# Mutating a nanobody against an Mth938-like domain-containing protein

The target was an Mth938-like domain-containing protein from Arenimonas, possibly a single domain of it.

Target sequence: MQITQELPDFRYLCRGVSAGGVLVNERELRASFLLTPHELVEDWTLDTLTAADDAHWQRVLDLQPALFILGTGDVQAFPAPKQLAFFLQRGIGFETMNNAAAARTFNILAQEGRNVVAGFLIAQ

Starting nanobody, numbered sequentially like the target: QVQLVESGGGSAQPGGSLRLSCAVSGSTSDILAMGWFRQAPGKQRELVARILRFASYINYADSVKGRFTISRDNGWNTVYLQSNSLKPEDSAVYYCNVKADEDPTGPTPEYWGQGTQVTVSS

Co-folded model of the target and the binder:
Amino acid sequence: MQITQELPDFRYLCRGVSAGGVLVNERELRASFLLTPHELVEDWTLDTLTAADDAHWQRVLDLQPALFILGTGDVQAFPAPKQLAFFLQRGIGFETMNNAAAARTFNILAQEGRNVVAGFLIAQ
Amino acid sequence: QVQLVESGGGSAQPGGSLRLSCAVSGSTSDILAMGWFRQAPGKQRELVARILRFASYINYADSVKGRFTISRDNGWNTVYLQSNSLKPEDSAVYYCNVKADEDPTGPTPEYWGQGTQVTVSS
Repeated sequence: MQITQELPDFRYLCRGVSAGGVLVNERELRASFLLTPHELVEDWTLDTLTAADDAHWQRVLDLQPALFILGTGDVQAFPAPKQLAFFLQRGIGFETMNNAAAARTFNILAQEGRNVVAGFLIAQ
Repeated sequence: QVQLVESGGGSAQPGGSLRLSCAVSGSTSDILAMGWFRQAPGKQRELVARILRFASYINYADSVKGRFTISRDNGWNTVYLQSNSLKPEDSAVYYCNVKADEDPTGPTPEYWGQGTQVTVSS
């Protein structure tokens, strides 16, 4: 039986964003990834928002988010209506923003103990 | 730097309303979040409501949901707390809080106002 609650602390903070990657704690990640306050998923092979398919989104669902925030690179990209509907029909908040904004927003939410998943798109 | 001045506190009867304001002076382009916290005597400071610059999600304490509304002006120079249906349990010093992006690494620096007293008669 799993006790459902927000985890009592966080293990990951975003410590910097550059054109080539995102510094998570002591590691610079140079390819797209998913992050929760307690998990880092590095094998998320998605370069652009328009290339995302249901398999990419299923990786997000597997982390059981209440809110998914997506850093879409240096500049905010806007999801298609179908992409928004994928999360809305499941009761999950979905927000896109540039990577710097996503990193800062993730840190605030993680420190508040919120059930957030952040994705970061890092173009190769 | 950033300075915060709260106003709008005072006394109310149960079921009444008060509107708190927090004037933010200094650099507002770096603001990531604004919020209201409260602290009753002998209790820990608790979050009441918080808004984010880059997301629409608003965090309210369960005890105030449906009764309190946080808002701000377009320039992020003022944050408001409209406090309706007040209860004696809402009596506390209310503090304005701002999180700003002075350093994108690690924890985000915070700024606090001096506080404004809200007293709801029992």

All structures and binding effects were computed rather than measured, and may be mistaken.

## Trial 1: A55G

A55G made the starting design a much poorer predicted binder. In the nanobody's CDR2, Ala55 had rested against Glu95 on a target strand, whereas the glycine variant could not be placed reliably. Losing the methyl group may have removed support and loosened the loop.

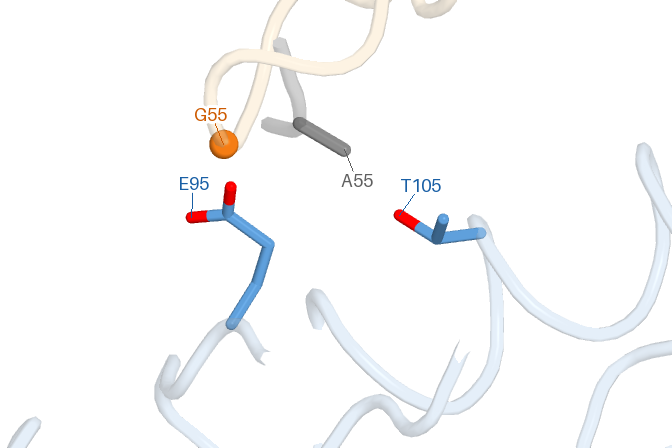
A55G beside target Glu95 and Thr105, with the old side chain gray, the new one orange and target residues blue. These views use one predicted model apiece and draw its polar contacts as dashes; the text counts only contacts that most of the models share.

## Trial 2: F54V

With F54V, predicted binding was much weaker. The ring of CDR2 Phe54 had lain against Ala101 on a target helix, and valine yielded no trustworthy model of the complex. Although hydrophobic, it was probably too short to replace the ring.

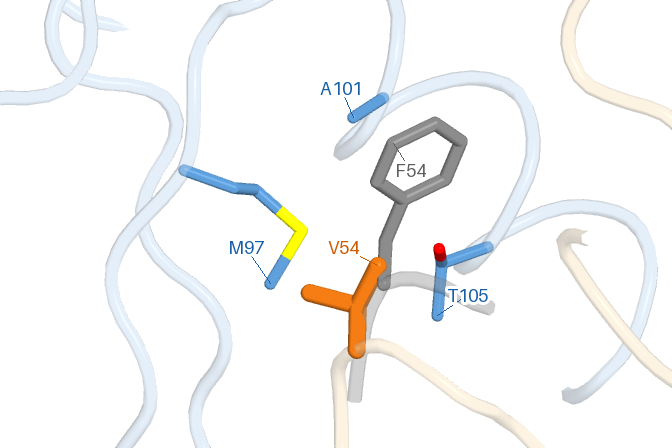
F54V with target Met97, Ala101 and Thr105.

## Trial 3: F54T and T105Y

Together, F54T and T105Y were computed to be unfavorable. Binder Thr54 traded the Ala101 contact for packing against target Met97 and a hydrogen bond to target Thr105. In CDR3, the binder's own Thr105 had only grazed target Arg15 and Gly16, while tyrosine lay against Gly16 and Val17 and hydrogen-bonded to the Val17 backbone. Binder Leu52 also lost target Ile108. The starting design remained the current lead.

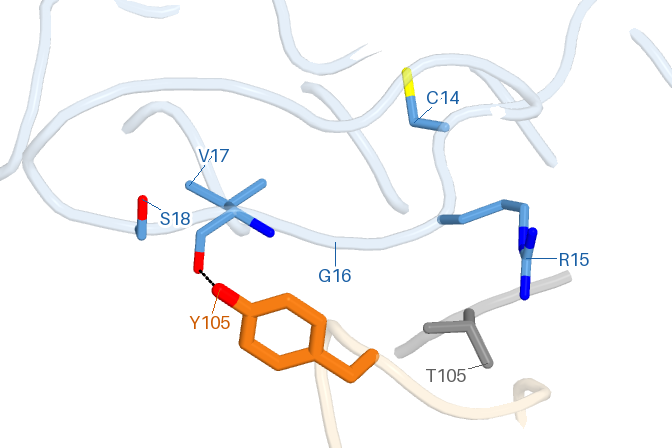
T105Y with target Arg15, Gly16 and Val17.

## Trial 4: A55V and D103G

A55V with D103G gave a better predicted binder and became the current lead. Binder Val55 kept alanine's contact with target Glu95. In CDR3, Asp103 had lacked a stable partner, but Gly103 formed a backbone hydrogen bond to target Arg104, which binder Leu32 stopped contacting. A larger nonpolar side chain or a more pliable loop could have contributed, but neither mutation was tested alone.

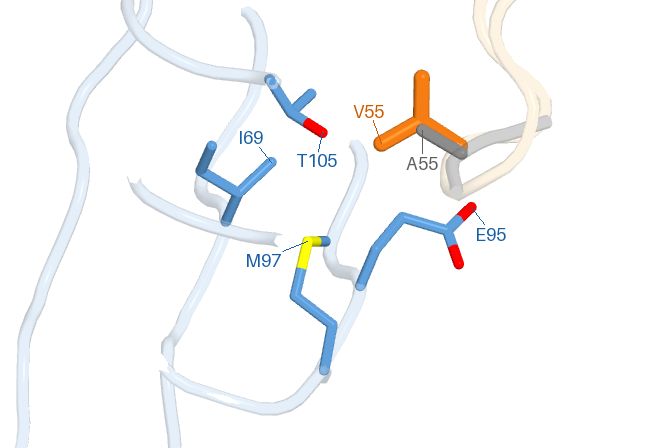
A55V among target Ile69, Glu95, Met97 and Thr105.

## Trial 5: L32F and Y57L

Predicted affinity was much lower with L32F and Y57L, and both were discarded. In CDR1, Phe32 retained leucine's contact with target Ile108 and added Arg104. In CDR2, Tyr57 had touched target Leu67, Leu109 and Arg114 and hydrogen-bonded to the arginine, but leucine scarcely reached them. Binder Ser56 also lost its backbone hydrogen bond to target Glu95. A disturbed CDR2 may have outweighed the packing gained elsewhere, though either mutation could have been responsible.

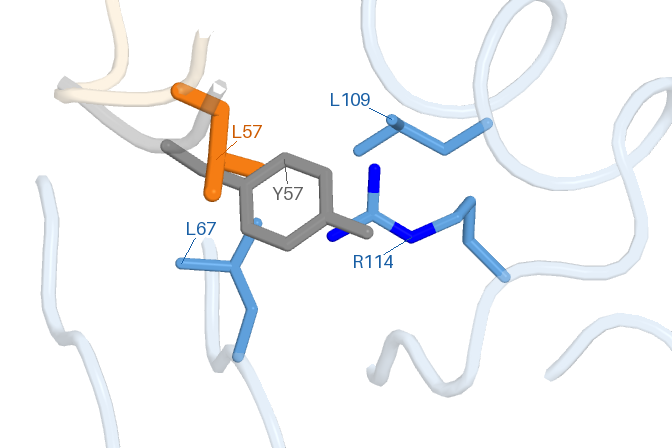
Y57L with target Leu67, Leu109 and Arg114.

## Trial 6: F54R and N59W

F54R and N59W left predicted binding about the same and were not kept. Binder Arg54 preserved the contact with target Ala101 but not Met97, suggesting that a long side chain could partly stand in for the ring. In CDR2, Trp59 still lay against target Arg114 but lacked asparagine's hydrogen bonds to Glu112 and Arg114. Opposing effects may have cancelled.

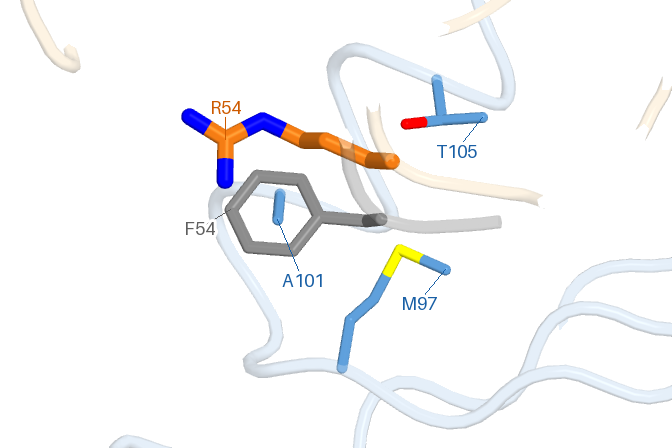
F54R with target Met97, Ala101 and Thr105.

## Trial 7: F54T

On its own, F54T was expected to hurt binding, so Phe54 stayed. Threonine maintained the contact with target Met97 and hydrogen-bonded to target Thr105, but missed Ala101. As with valine, a short, branched side chain seemed a poor replacement, even with a polar contact in return.

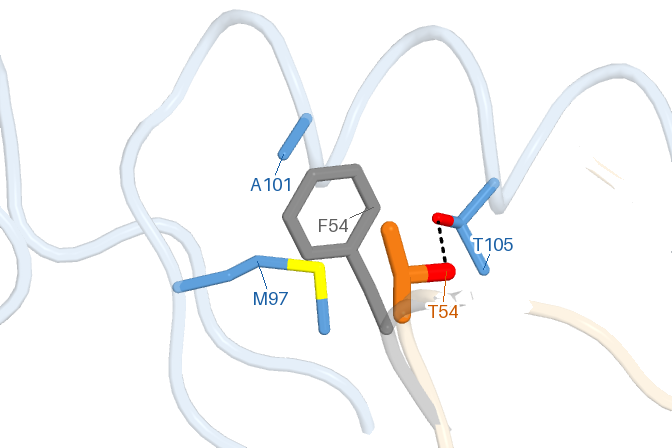
F54T with target Met97, Ala101 and Thr105.

## Trial 8: T105Y

T105Y alone lowered predicted affinity and was dropped. Binder Thr105 had made no lasting contact in the current lead, while tyrosine settled against target Gly16. This added contact did not explain the decline.

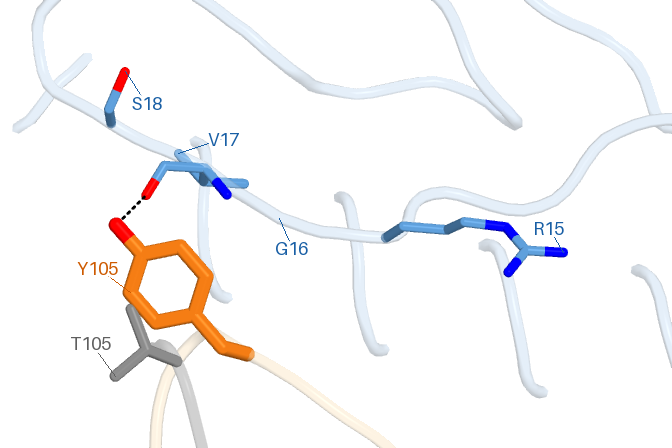
T105Y with target Arg15, Gly16 and Val17, the old binder laid onto the new pose.

## Trial 9: N59Y and G103S

Predicted binding was stronger with N59Y and G103S, and both entered the current lead. Binder Tyr59 gave up asparagine's hydrogen bonds but stayed against target Arg114, whose flat, charged group can pair well with an aromatic ring. Ser103 lost glycine's backbone bond to target Arg104.

The nanobody also shifted: its Leu32 regained target Arg104, its CDR3 reached Leu13 and Arg15, and its Tyr57 withdrew from Leu67 and Arg114. The gain could not be assigned to either mutation.

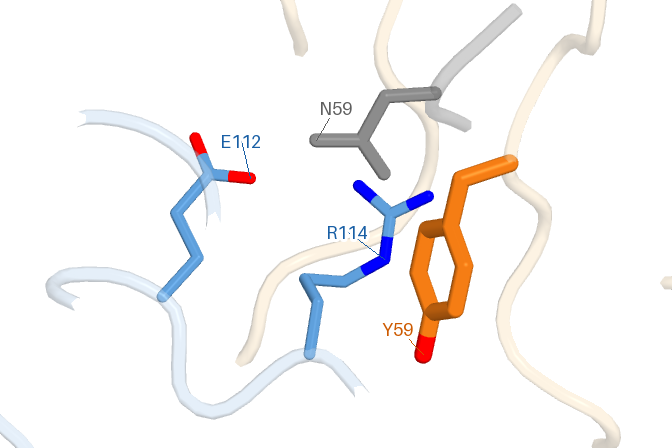
N59Y with target Glu112 and Arg114.

## Trial 10: K99I

K99I was computed to be favorable and was carried forward. At this CDR3 position, both lysine and isoleucine contacted Ile108 on the target helix. Isoleucine plausibly suited that nonpolar neighbor by offering branched hydrocarbon without a charge to bury. The pose moved again and CDR3 lost its contacts with target Leu13 and Arg15, which therefore appeared dispensable.

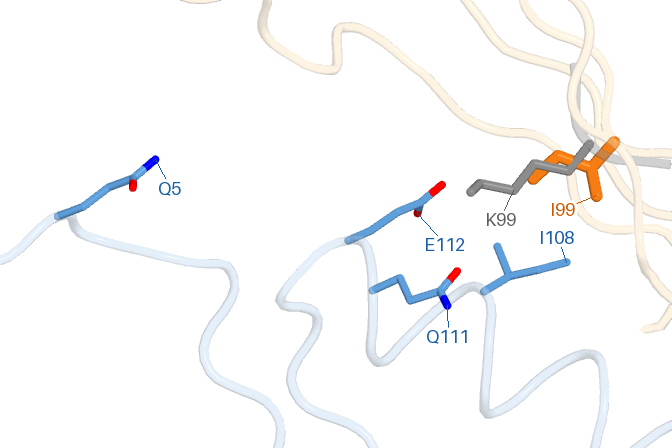
K99I with target Ile108, Gln111 and Glu112.

## Trial 11: I99V

I99V produced a much poorer predicted binder, so isoleucine was retained. One carbon shorter, binder Val99 hardly reached target Ile108, and the pose changed. Renewed contacts from binder Arg50 to Ile108 and from Tyr57 to target Arg114 did not compensate. Position 99 apparently needed reach as well as hydrophobicity.

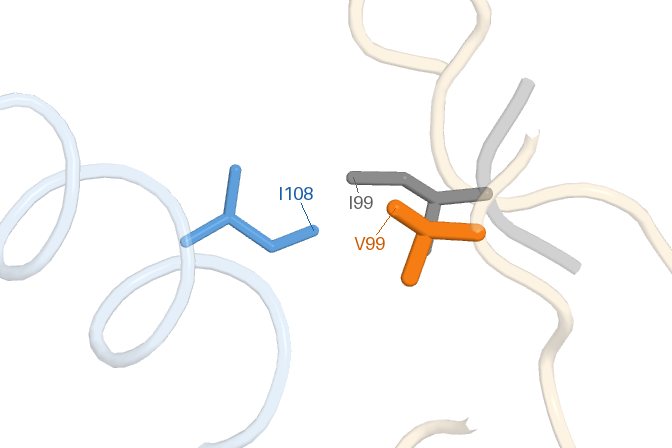
I99V with target Ile108.

## Trial 12: Y59W

Y59W made little difference to predicted affinity, and the current lead stood. Tryptophan lay against target Arg114 as the binder's tyrosine had, suggesting that an aromatic face mattered more than the particular ring.

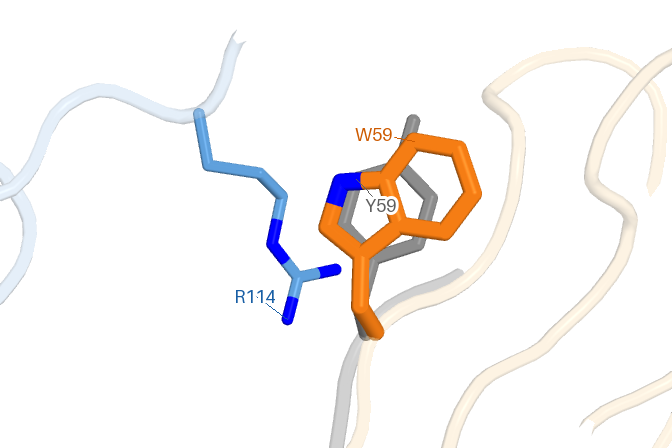
Y59W with target Arg114.

## Trial 13: Y59R and S103V

Combining Y59R with S103V was expected to hurt binding greatly, and neither was adopted. Binder Arg59 lost the ring's contact with target Arg114 and only brushed Glu112. Val103 formed a backbone hydrogen bond to target Arg104, which serine had merely skimmed. In the shifted pose, binder Ser56 no longer hydrogen-bonded to target Glu95. Repulsion between Arg59 and Arg114 was a possible cause, but was not isolated.

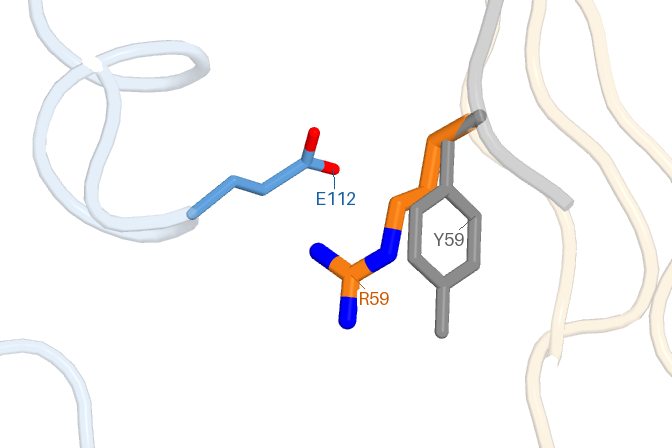
Y59R with target Glu112, the old binder laid onto the new pose.

## Trial 14: Y57N

Predicted binding was essentially unchanged by Y57N, which was not kept. Binder Tyr57 by now only grazed target Glu95 and Arg114, and asparagine was similarly marginal beside Gly93 and Glu95. The ring seemed to contribute little in this pose, despite its earlier contacts.

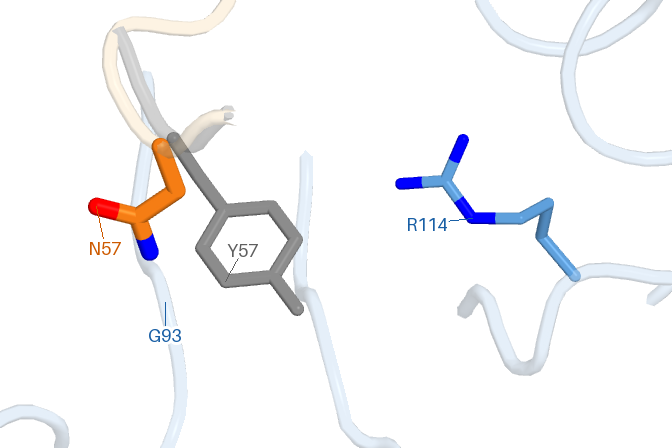
Y57N with target Gly93 and Arg114.

## Trial 15: V55L and S103N

V55L with S103N was computed to be roughly neutral, leaving the current lead in place. Binder Leu55 kept target Glu95 but exchanged Leu67 for Leu109, while neighboring Phe54 lost target Met97. Asn103 found no consistent partner where serine had lightly touched target Arg104. The larger leucine seemed to redistribute the packing.

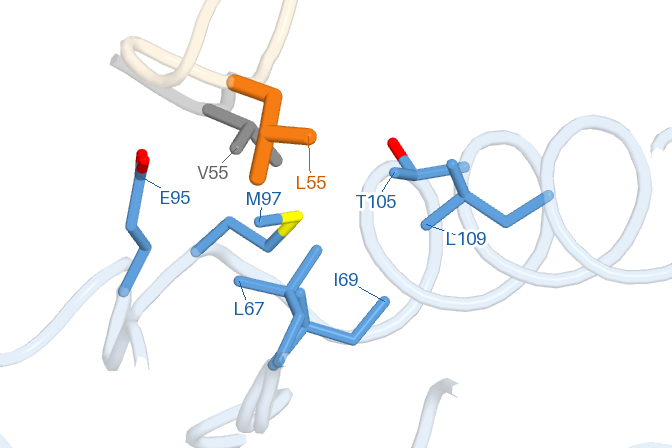
V55L among target Leu67, Glu95, Met97 and Leu109.

## Trial 16: R50S and S103I

R50S and S103I made predicted binding much weaker and were set aside. In CDR2, Ser50 replaced arginine's salt bridge to target Glu112 with a hydrogen bond, while Ile103 lacked even serine's faint contact with target Arg104. The nanobody shifted. Losing the charge pair offered a likely explanation, although the branched residue at 103 may also have mattered.

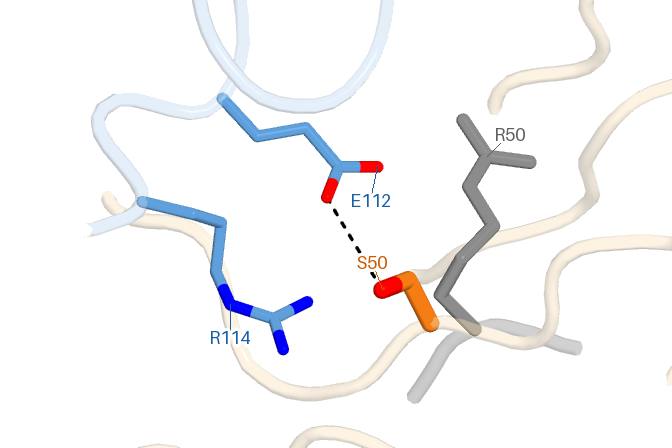
R50S with target Glu112 and Arg114.

## Trial 17: S56K and P107D

S56K and P107D had no clear effect on predicted affinity and were not retained. Binder Lys56 preserved the backbone hydrogen bond to target Glu95 and lay against it, in place of serine's side-chain bond. Neither proline nor aspartate at CDR3 position 107 engaged the target steadily. The backbone bond may have mattered more than the side chain at 56.

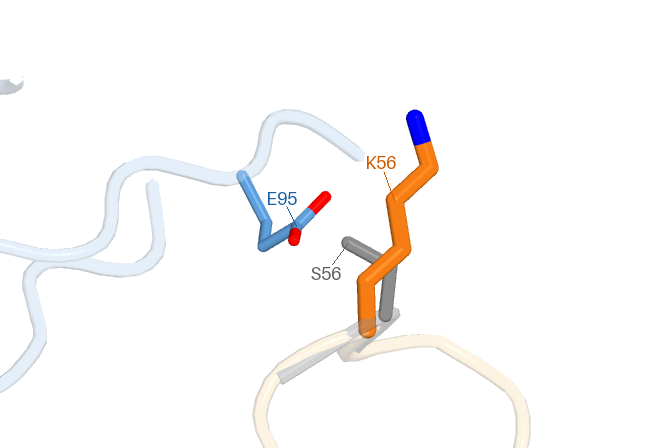
S56K with target Glu95.

## The final design and what the target favored

The best design came from trial 10 and carried A55V, N59Y, K99I and D103S, the last by way of glycine. It was a far better predicted binder than the start, with a confidently modelled interface.

Final sequence: QVQLVESGGGSAQPGGSLRLSCAVSGSTSDILAMGWFRQAPGKQRELVARILRFVSYIYYADSVKGRFTISRDNGWNTVYLQSNSLKPEDSAVYYCNVIADESPTGPTPEYWGQGTQVTVSS

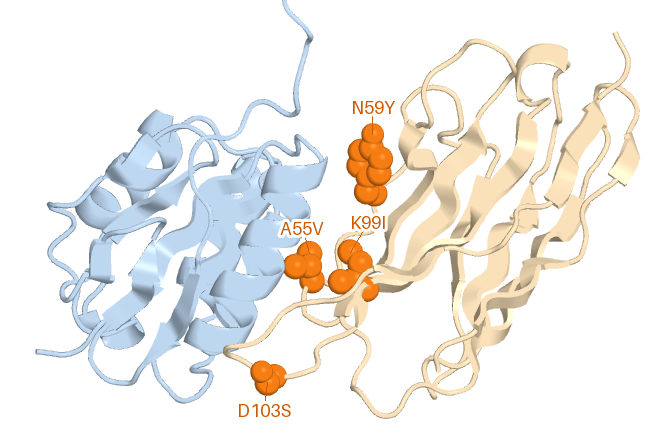
The final complex, with the target pale blue, the binder pale orange and side chains differing from the start as orange spheres.

The predictions favored nonpolar cover over the target helix, where binder Leu32, Leu52 and Ile99 met Ile108. Isoleucine at 99 outperformed both lysine and valine. Binder position 54 favored a large side chain such as phenylalanine, spanning target Met97 and Ala101. Position 55 suited valine or leucine beside target Glu95, and position 56 held that residue through a backbone hydrogen bond.

Charged and aromatic partners completed the modelled interface. Binder Arg50 paired with target Glu112, supported by framework Leu47, and binder Asp101 paired with target Arg104, which Pro104 and Thr108 of CDR3 also contacted. Tyrosine or tryptophan at 59 suited target Arg114. Binder positions 57 and 107 appeared more tolerant in the final pose.

The predictions argued against glycine at 55, valine or threonine at 54, valine at 99 and tyrosine at binder position 105. With less certainty, because they were tested only in pairs, they also disfavored L32F with Y57L, serine at 50, arginine at 59, and valine or isoleucine at 103.